Client: How does a binder grip a site where greasy side chains lie among arginines and lysines? My target is a methyltransferase domain-containing protein from Pseudomonadota: MPDRIAEHYERHAHAFDASRRKDLVEKGWLDRFLLGVPKGGQVLDLGCGAGEPIARYLIDRNRELTGIDASERMITLARTRFGRHRWICADMRGVEVEGPFHGVIAWDSIFHLRPEEQAEMVVKVARLLAPDGAFLFNTGAARDETMGCQFGEELYHASLAPAEYRALFAEHGLIEVAFVPNDEATGGRAIWLARKRR

My starting minibinder has 81 residues: PKRLRREDMNEKQEKLYFKSLFAFAIAVPKYGAGDDEKLKRIVRKKLQPKIDENGITDEEMKDILQEALEELKKIRAAERQ

The two are predicted to dock like this:
Amino acid sequence: MPDRIAEHYERHAHAFDASRRKDLVEKGWLDRFLLGVPKGGQVLDLGCGAGEPIARYLIDRNRELTGIDASERMITLARTRFGRHRWICADMRGVEVEGPFHGVIAWDSIFHLRPEEQAEMVVKVARLLAPDGAFLFNTGAARDETMGCQFGEELYHASLAPAEYRALFAEHGLIEVAFVPNDEATGGRAIWLARKRR
Amino acid sequence: PKRLRREDMNEKQEKLYFKSLFAFAIAVPKYGAGDDEKLKRIVRKKLQPKIDENGITDEEMKDILQEALEELKKIRAAERQ
């Protein structure tokens, strides 16, 4: 059941895509993220979906996108919309991409991984980031494993404790710039912004 | 004796530098550009708990605010091109 995330989004690709295009609640966080990503800079979008609204926002602001999503239908939509950018149908846990990236985003995606897999992804992101590179992602607010509901189906969610993410940052050269455990502007999401040391 | 520059900052100083950069990005549209000292006072006041938590001295923070504001100005200038 926790390992059916790709199948879930594959079945619901069009419904999910349509729901994401109506507003950009993420704007404040994307603007903060972009302060650390130069124009023309490389951005890795982990769990990119069809590129809306996040990759579109970044592309419109002259950043170069590499998007990773396990759903073939989502990636097909992204390629159709943004053919001048790179879109890879792959599981983010095993994907091989070459850095450095000036920014990495994992929005509404990394919390579908098991806790140990999230830890491994943080390490991978740290290796892929350029010096001063930004990492924006959201999690749960406390260590947990639960089944959520989306489009009438159960989905696996997990989170490490905040102290555990902080320990990973410290060990791997990331600096926590912000952690907002219940961000009202984004519907109560727990949001992290980190940057790689020079 | 030189001003603390970005390339010489330790981890705690860099944390405050990035927090200052983001705080200036919010403050400039709200309070207007053109009074750097007012902007620095506003941002320092907002960040005082984090300054204290990280053991940043007044002299260090003065330099951090200057570095962050200068960087924001460079970013905004580049965005207009």

Consultant: It has to cover nonpolar surface while leaving charged groups with water or a partner. Every structure and change in binding here is predicted, not measured. Each step is compared with the parent, the best design so far.

Client: In the binder's first helix, Glu14 pairs with target Arg197, Phe18 rests on target Ile175, Val177 and Arg195, and Ala25 meets target Leu35. Do Glu14→Gln, Phe18→Val and Ala25→Leu strengthen the binder's hold?

Consultant: No, predicted binding gets far weaker. No reliable placement emerges. Losing a salt bridge, losing the ring and crowding position 25 could each contribute.

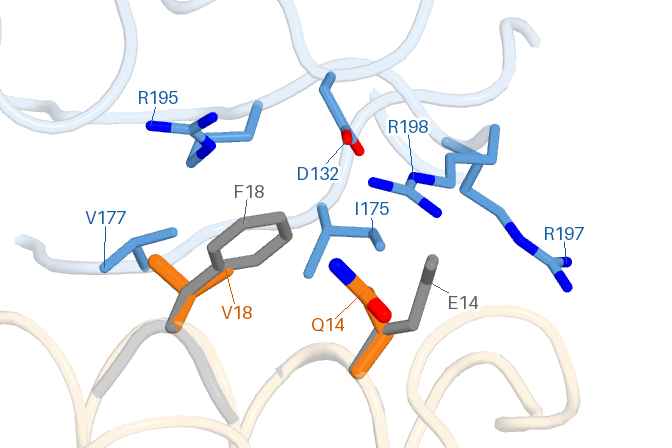
Phe18→Val and Glu14→Gln on the parent's pose, with old side chains gray, new ones orange, and target residues including Ile175 and Arg197 blue. These views use one predicted model apiece and draw its polar contacts as dashes; the discussion ignores those that don't recur across predictions.

Client: Leu72, in the binder's third helix, grazes target Leu35. Can I order Leu72→Arg without worrying about losing binding?

Consultant: No, predicted binding drops sharply. The pose becomes uncertain, perhaps because a charge disrupts nonpolar packing there.

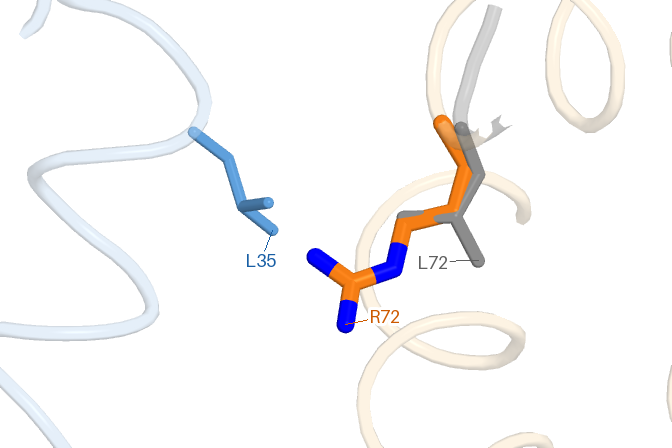
Leu72→Arg beside target Leu35.

Client: Near the binder's end, Ile75 lies against target Leu35, while Glu79 and Gln81 brush target Lys39. In the model, do Ile75→Phe, Glu79→Trp and Gln81→Glu tighten or loosen the complex?

Consultant: They loosen the modelled complex greatly. There is no dependable pose to inspect, though the new rings may be too bulky.

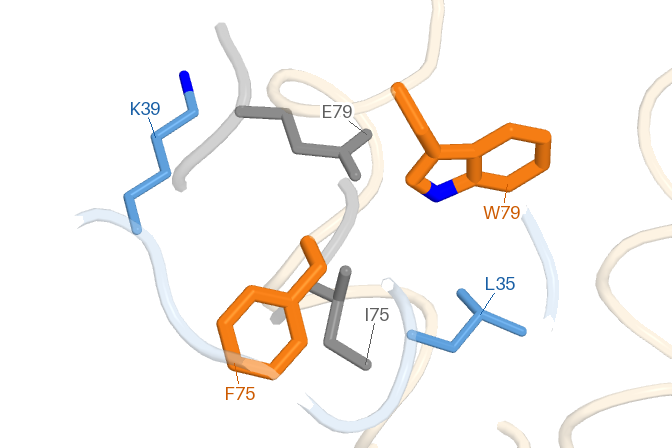
Glu79→Trp and Ile75→Phe on the parent's pose, near target Leu35 and Lys39.

Client: Binder loop residue Glu7 skims target Arg198, and first-helix Glu11 touches target Ile175 and pairs with target Arg197. Do Glu7→Asp, Glu11→Phe and Glu79→Lys weaken or strengthen binding?

Consultant: They weaken predicted binding severely. The binder's placement is unclear. Phenylalanine cannot keep the salt bridge, which may be part of the cost.

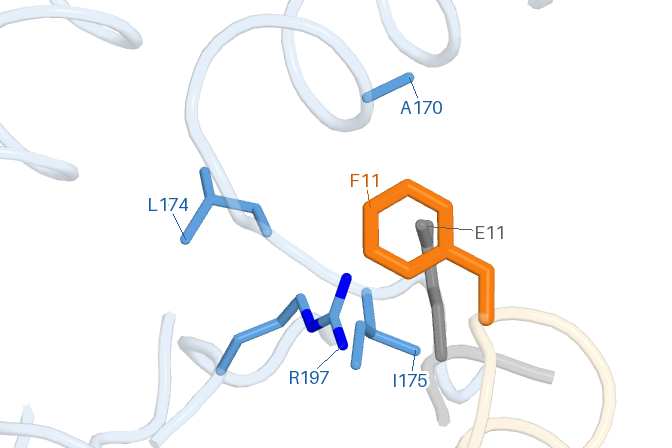
Glu11→Phe near target Ile175 and Arg197.

Client: Leu21, in the binder's first helix, lightly touches target Leu35. Imagine the parent with only Leu21→Met, Glu79→Arg and Gln81→Arg. How would its affinity compare?

Consultant: Predicted affinity is lower. Met21 remains marginal and Arg81 has no lasting contact. Arg79 hydrogen-bonds to the backbone of target Leu34 but approaches target Arg63, so repulsion may outweigh that gain.

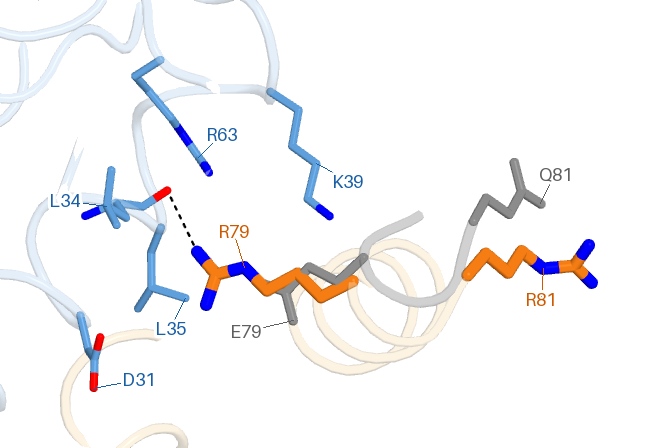
Glu79→Arg and Gln81→Arg near target Leu34, Lys39 and Arg63.

Client: Binder loop residue Arg6 forms a salt bridge with target Asp132 and lies against target Arg198, a like charge. Should I expect Arg6→Met to boost binding?

Consultant: No, expect a steep decline. No convincing pose remains, suggesting that a polar link to Asp132 matters more than relieving the repulsion.

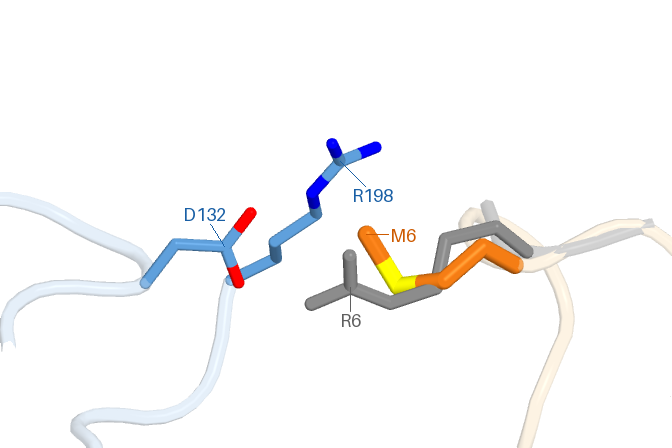
Arg6→Met on the parent's pose, beside target Asp132 and Arg198.

Client: In the binder's opening loop, Arg3 has no lasting contact and Asn10 grazes target Arg197. Do Arg3→Lys and Asn10→Ser, with Ala25→Gly opposite target Leu35, strengthen the hold?

Consultant: Yes, predicted binding strengthens greatly, and this becomes the parent. Neither new loop residue holds the target and Gly25 only skims Leu35, but binder Phe22 gains contact with target Trp29 and Ala178. Removing a methyl group may let the helix settle differently, though no replacement is tested alone.

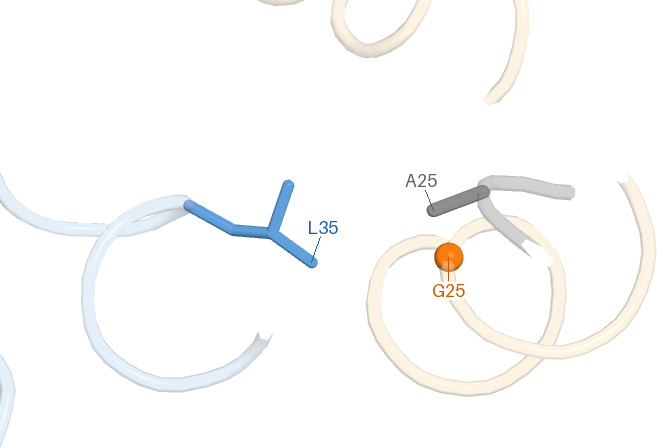
Ala25→Gly beside target Leu35.

Client: Binder Phe22 now nestles among target Trp29, Arg32, Val177, Ala178 and Leu193, while binder Gly25 and Leu72 brush target Leu35. Do Phe22→Trp, Gly25→Leu and Leu72→Met tighten or loosen the modelled complex?

Consultant: They loosen it greatly in the model, leaving no trustworthy pose. Extra bulk at 22 and 25 may push the helix away.

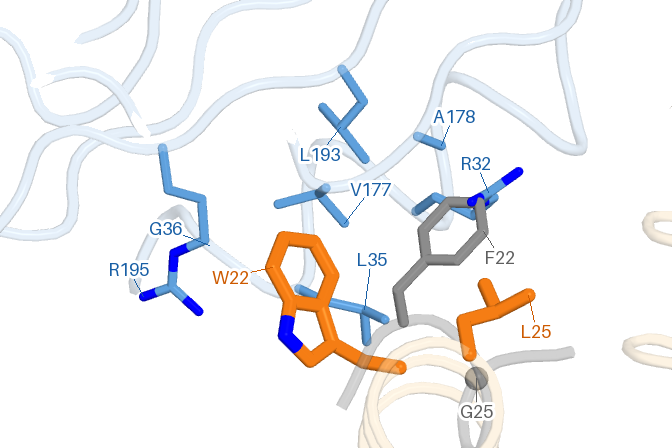
Phe22→Trp and Gly25→Leu near target Arg32, Leu35 and Val177.

Client: In the binder's first helix, Lys15 rests on target Ile175 and Lys19 hydrogen-bonds to the backbone of target Glu176 and Val177. Third-helix Lys74 has no steady partner on the target. Do Lys15→Ala, Lys19→Met and Lys74→Glu weaken or strengthen binding?

Consultant: They strengthen predicted binding, and all are carried forward. Ala15 scarcely reaches Ile175, while Met19 lies against Val177. Reducing positive charge may suit this basic site, but the individual effects cannot be separated.

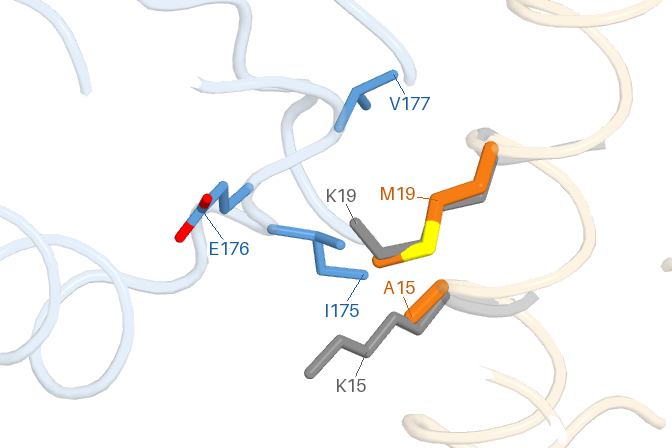
Lys19→Met and Lys15→Ala near target Ile175, Glu176 and Val177.

Client: Binder Arg6 and Glu11 still pair with target Asp132 and Arg197, while binder Glu7 has no stable contact. Imagine only Arg6→Gly, Glu7→Asp and Glu11→Gln. How would affinity compare?

Consultant: Computed affinity is lower than the parent's. Gly6 and Asp7 do not engage, and Gln11 touches Arg197 without pairing charges. The lost salt bridges are the likely cost.

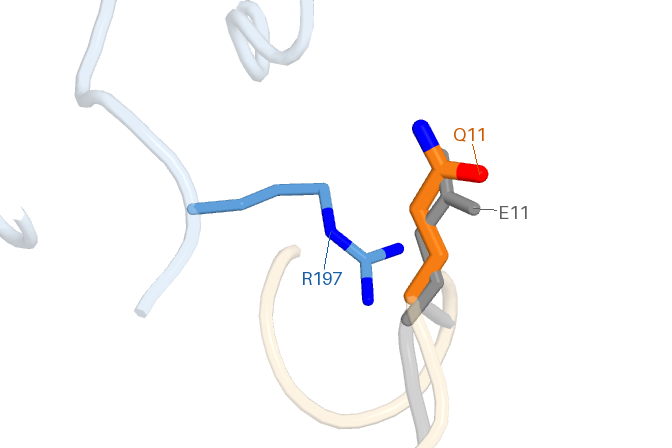
Glu11→Gln beside target Arg197.

Client: Should I expect a boost from Phe22→Asp, which removes the ring lying against target Arg32 and its nonpolar neighbours?

Consultant: Yes, a boost is predicted, making this the parent. Asp22 forms a salt bridge with Arg32 and still touches target Val177, although binder Phe18 and Met19 lose their packing on that valine. The charge pair apparently outweighs the lost nonpolar contact.

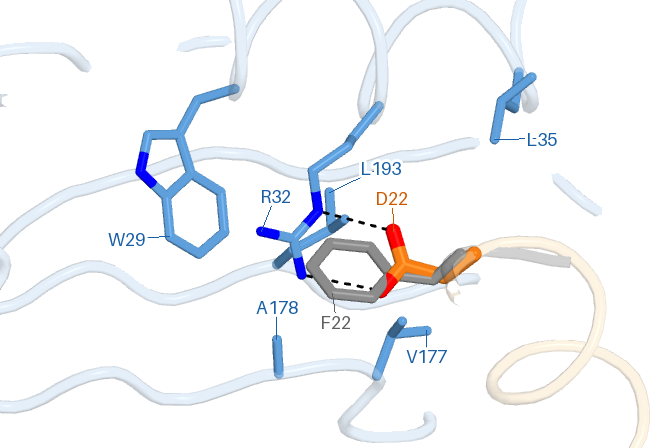
Phe22→Asp among target Trp29, Arg32, Val177 and Leu193.

Client: Binder Arg6 still bridges to target Asp132. Does Arg6→Gln strengthen the hold?

Consultant: No, predicted binding stays roughly where it was, so the parent keeps arginine. Gln6 hydrogen-bonds to Asp132 and touches target Arg198. Target Arg197 loses its salt bridge with binder Glu11 but gains a hydrogen bond to the backbone of binder Met9. A neutral partner for Asp132 seems sufficient here.

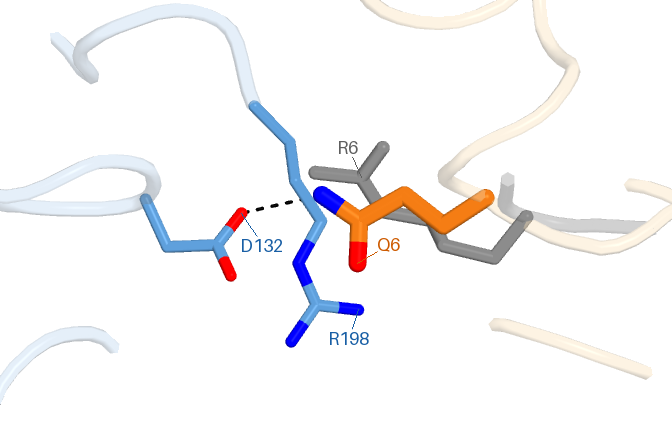
Arg6→Gln beside target Asp132 and Arg198.

Client: Binder Phe18 now touches target Asp132, Ile175 and Arg195, binder Asp22 pairs with target Arg32, and binder Ile75 meets target Leu35. Can I order Phe18→Tyr, Asp22→Glu and Ile75→Leu without losing binding?

Consultant: No, predicted binding falls sharply. Yet Tyr18 adds hydrogen bonds to target Asp132 and the backbone of target Lys196, Glu22 keeps the salt bridge, and Leu75 still meets Leu35. Binder Ile26 loses contact with Arg32, but the contacts do not readily explain so large a fall.

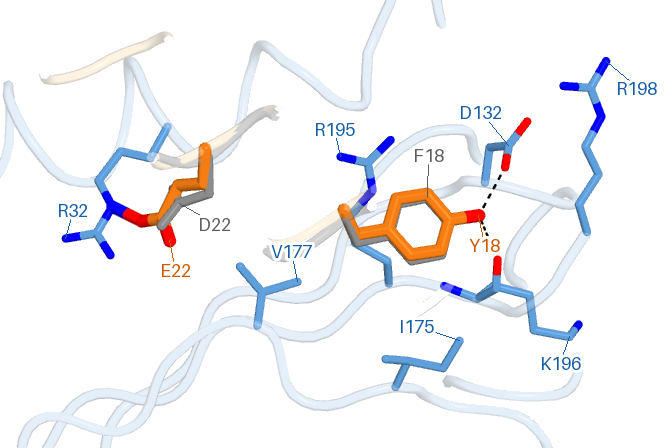
Phe18→Tyr and Asp22→Glu near target Arg32, Asp132 and Lys196.

Client: Binder Leu21 grazes target Leu35 and Arg195. The backbones of binder Ala78 and Glu79 hydrogen-bond to target Lys39, and Glu79 pairs with target Arg63. Do Leu21→Phe, Ala78→Arg and Glu79→Arg tighten or loosen the complex?

Consultant: They loosen the modelled complex. Phe21 settles against Leu35, but binder Ile75 leaves it, and the backbone bonds to Lys39 disappear. Arg79 sits near Arg63, probably turning attraction into repulsion.

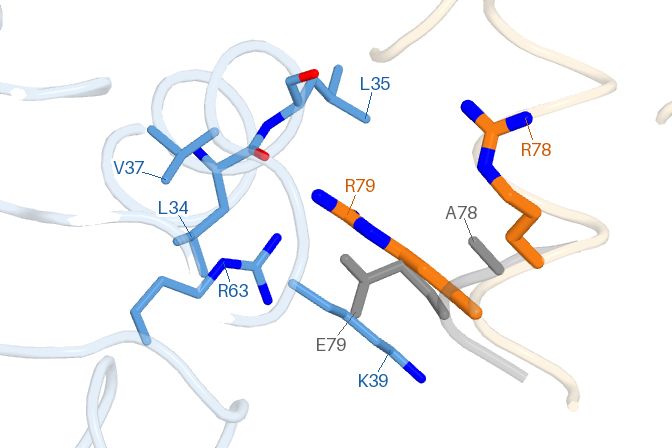
Glu79→Arg and Ala78→Arg near target Lys39 and Arg63.

Client: Binder Met19 skims target Glu176 and Val177, with Asp22 still at target Arg32 and Gly25 at target Leu35. Do the reversions Met19→Lys, Asp22→Phe and Gly25→Ala weaken or strengthen binding?

Consultant: They weaken predicted binding greatly. Lys19 regains a hydrogen bond to the Val177 backbone, but Phe22 merely leans on Arg32, and binder Phe18 loses contact with target Asp132. The missing salt bridge probably contributes.

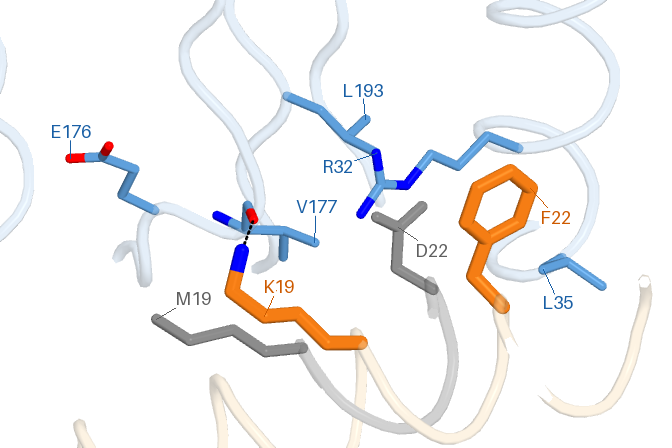
Asp22→Phe and Met19→Lys near target Arg32 and Val177.

Client: In the binder's loops, Arg5 and Ala33 lack steady target contacts, and Ser10 brushes target Arg197. Imagine only Arg5→Lys, Ser10→Asn and Ala33→Gly. How would affinity compare?

Consultant: Predicted affinity is comparable, and the parent stays. None of the new residues engages the target, which probably explains why.

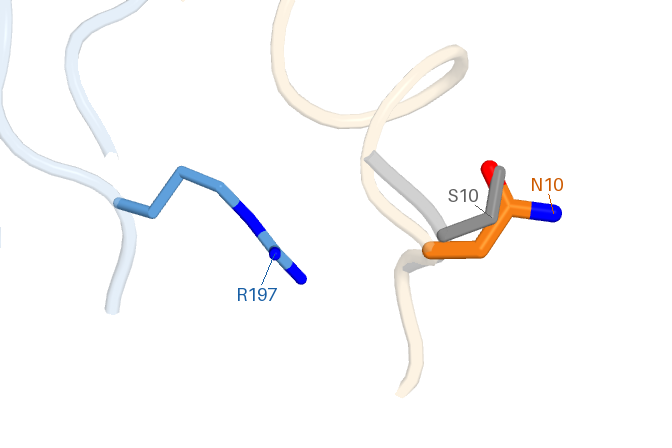
Ser10→Asn near target Arg197.

Client: Which design comes out best?

Consultant: The one carrying Arg3→Lys, Asn10→Ser, Lys15→Ala, Lys19→Met, Phe22→Asp, Ala25→Gly and Lys74→Glu. It has a confidently modelled interface and is predicted to bind far better than the start: PKKLRREDMSEKQEALYFMSLDAFGIAVPKYGAGDDEKLKRIVRKKLQPKIDENGITDEEMKDILQEALEELKEIRAAERQ

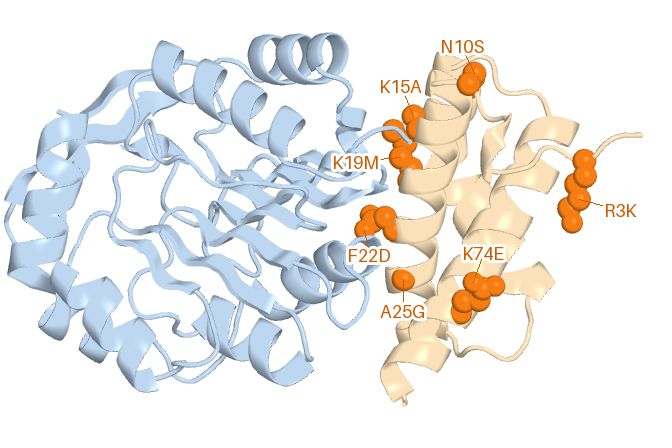
The final complex, with the target pale blue, the binder pale orange and side chains that differ from the start as orange spheres.

Client: What does this target want from a binder?

Consultant: The predictions favor acidic side chains facing its arginines: binder Asp22 at target Arg32, binder Glu11 and Glu14 at target Arg197, and binder Glu79 at target Arg63. Of these, only Asp22 is supported by a lone replacement. Binder position 6 does best with a hydrogen-bond donor for target Asp132, either arginine or glutamine.

Between those charges, the favored design keeps nonpolar packing: binder Phe18 and Ala15 on target Ile175, binder Ile26 along target Arg32, and binder Ile75 on target Leu35, with a tiny glycine at binder position 25.

The predictions argue against methionine at binder position 6 and arginine at 72. With less certainty, because those replacements come in groups, they also disfavor positive charge at 79, bulk at 25, and even conservative swaps made together at 18, 22 and 75.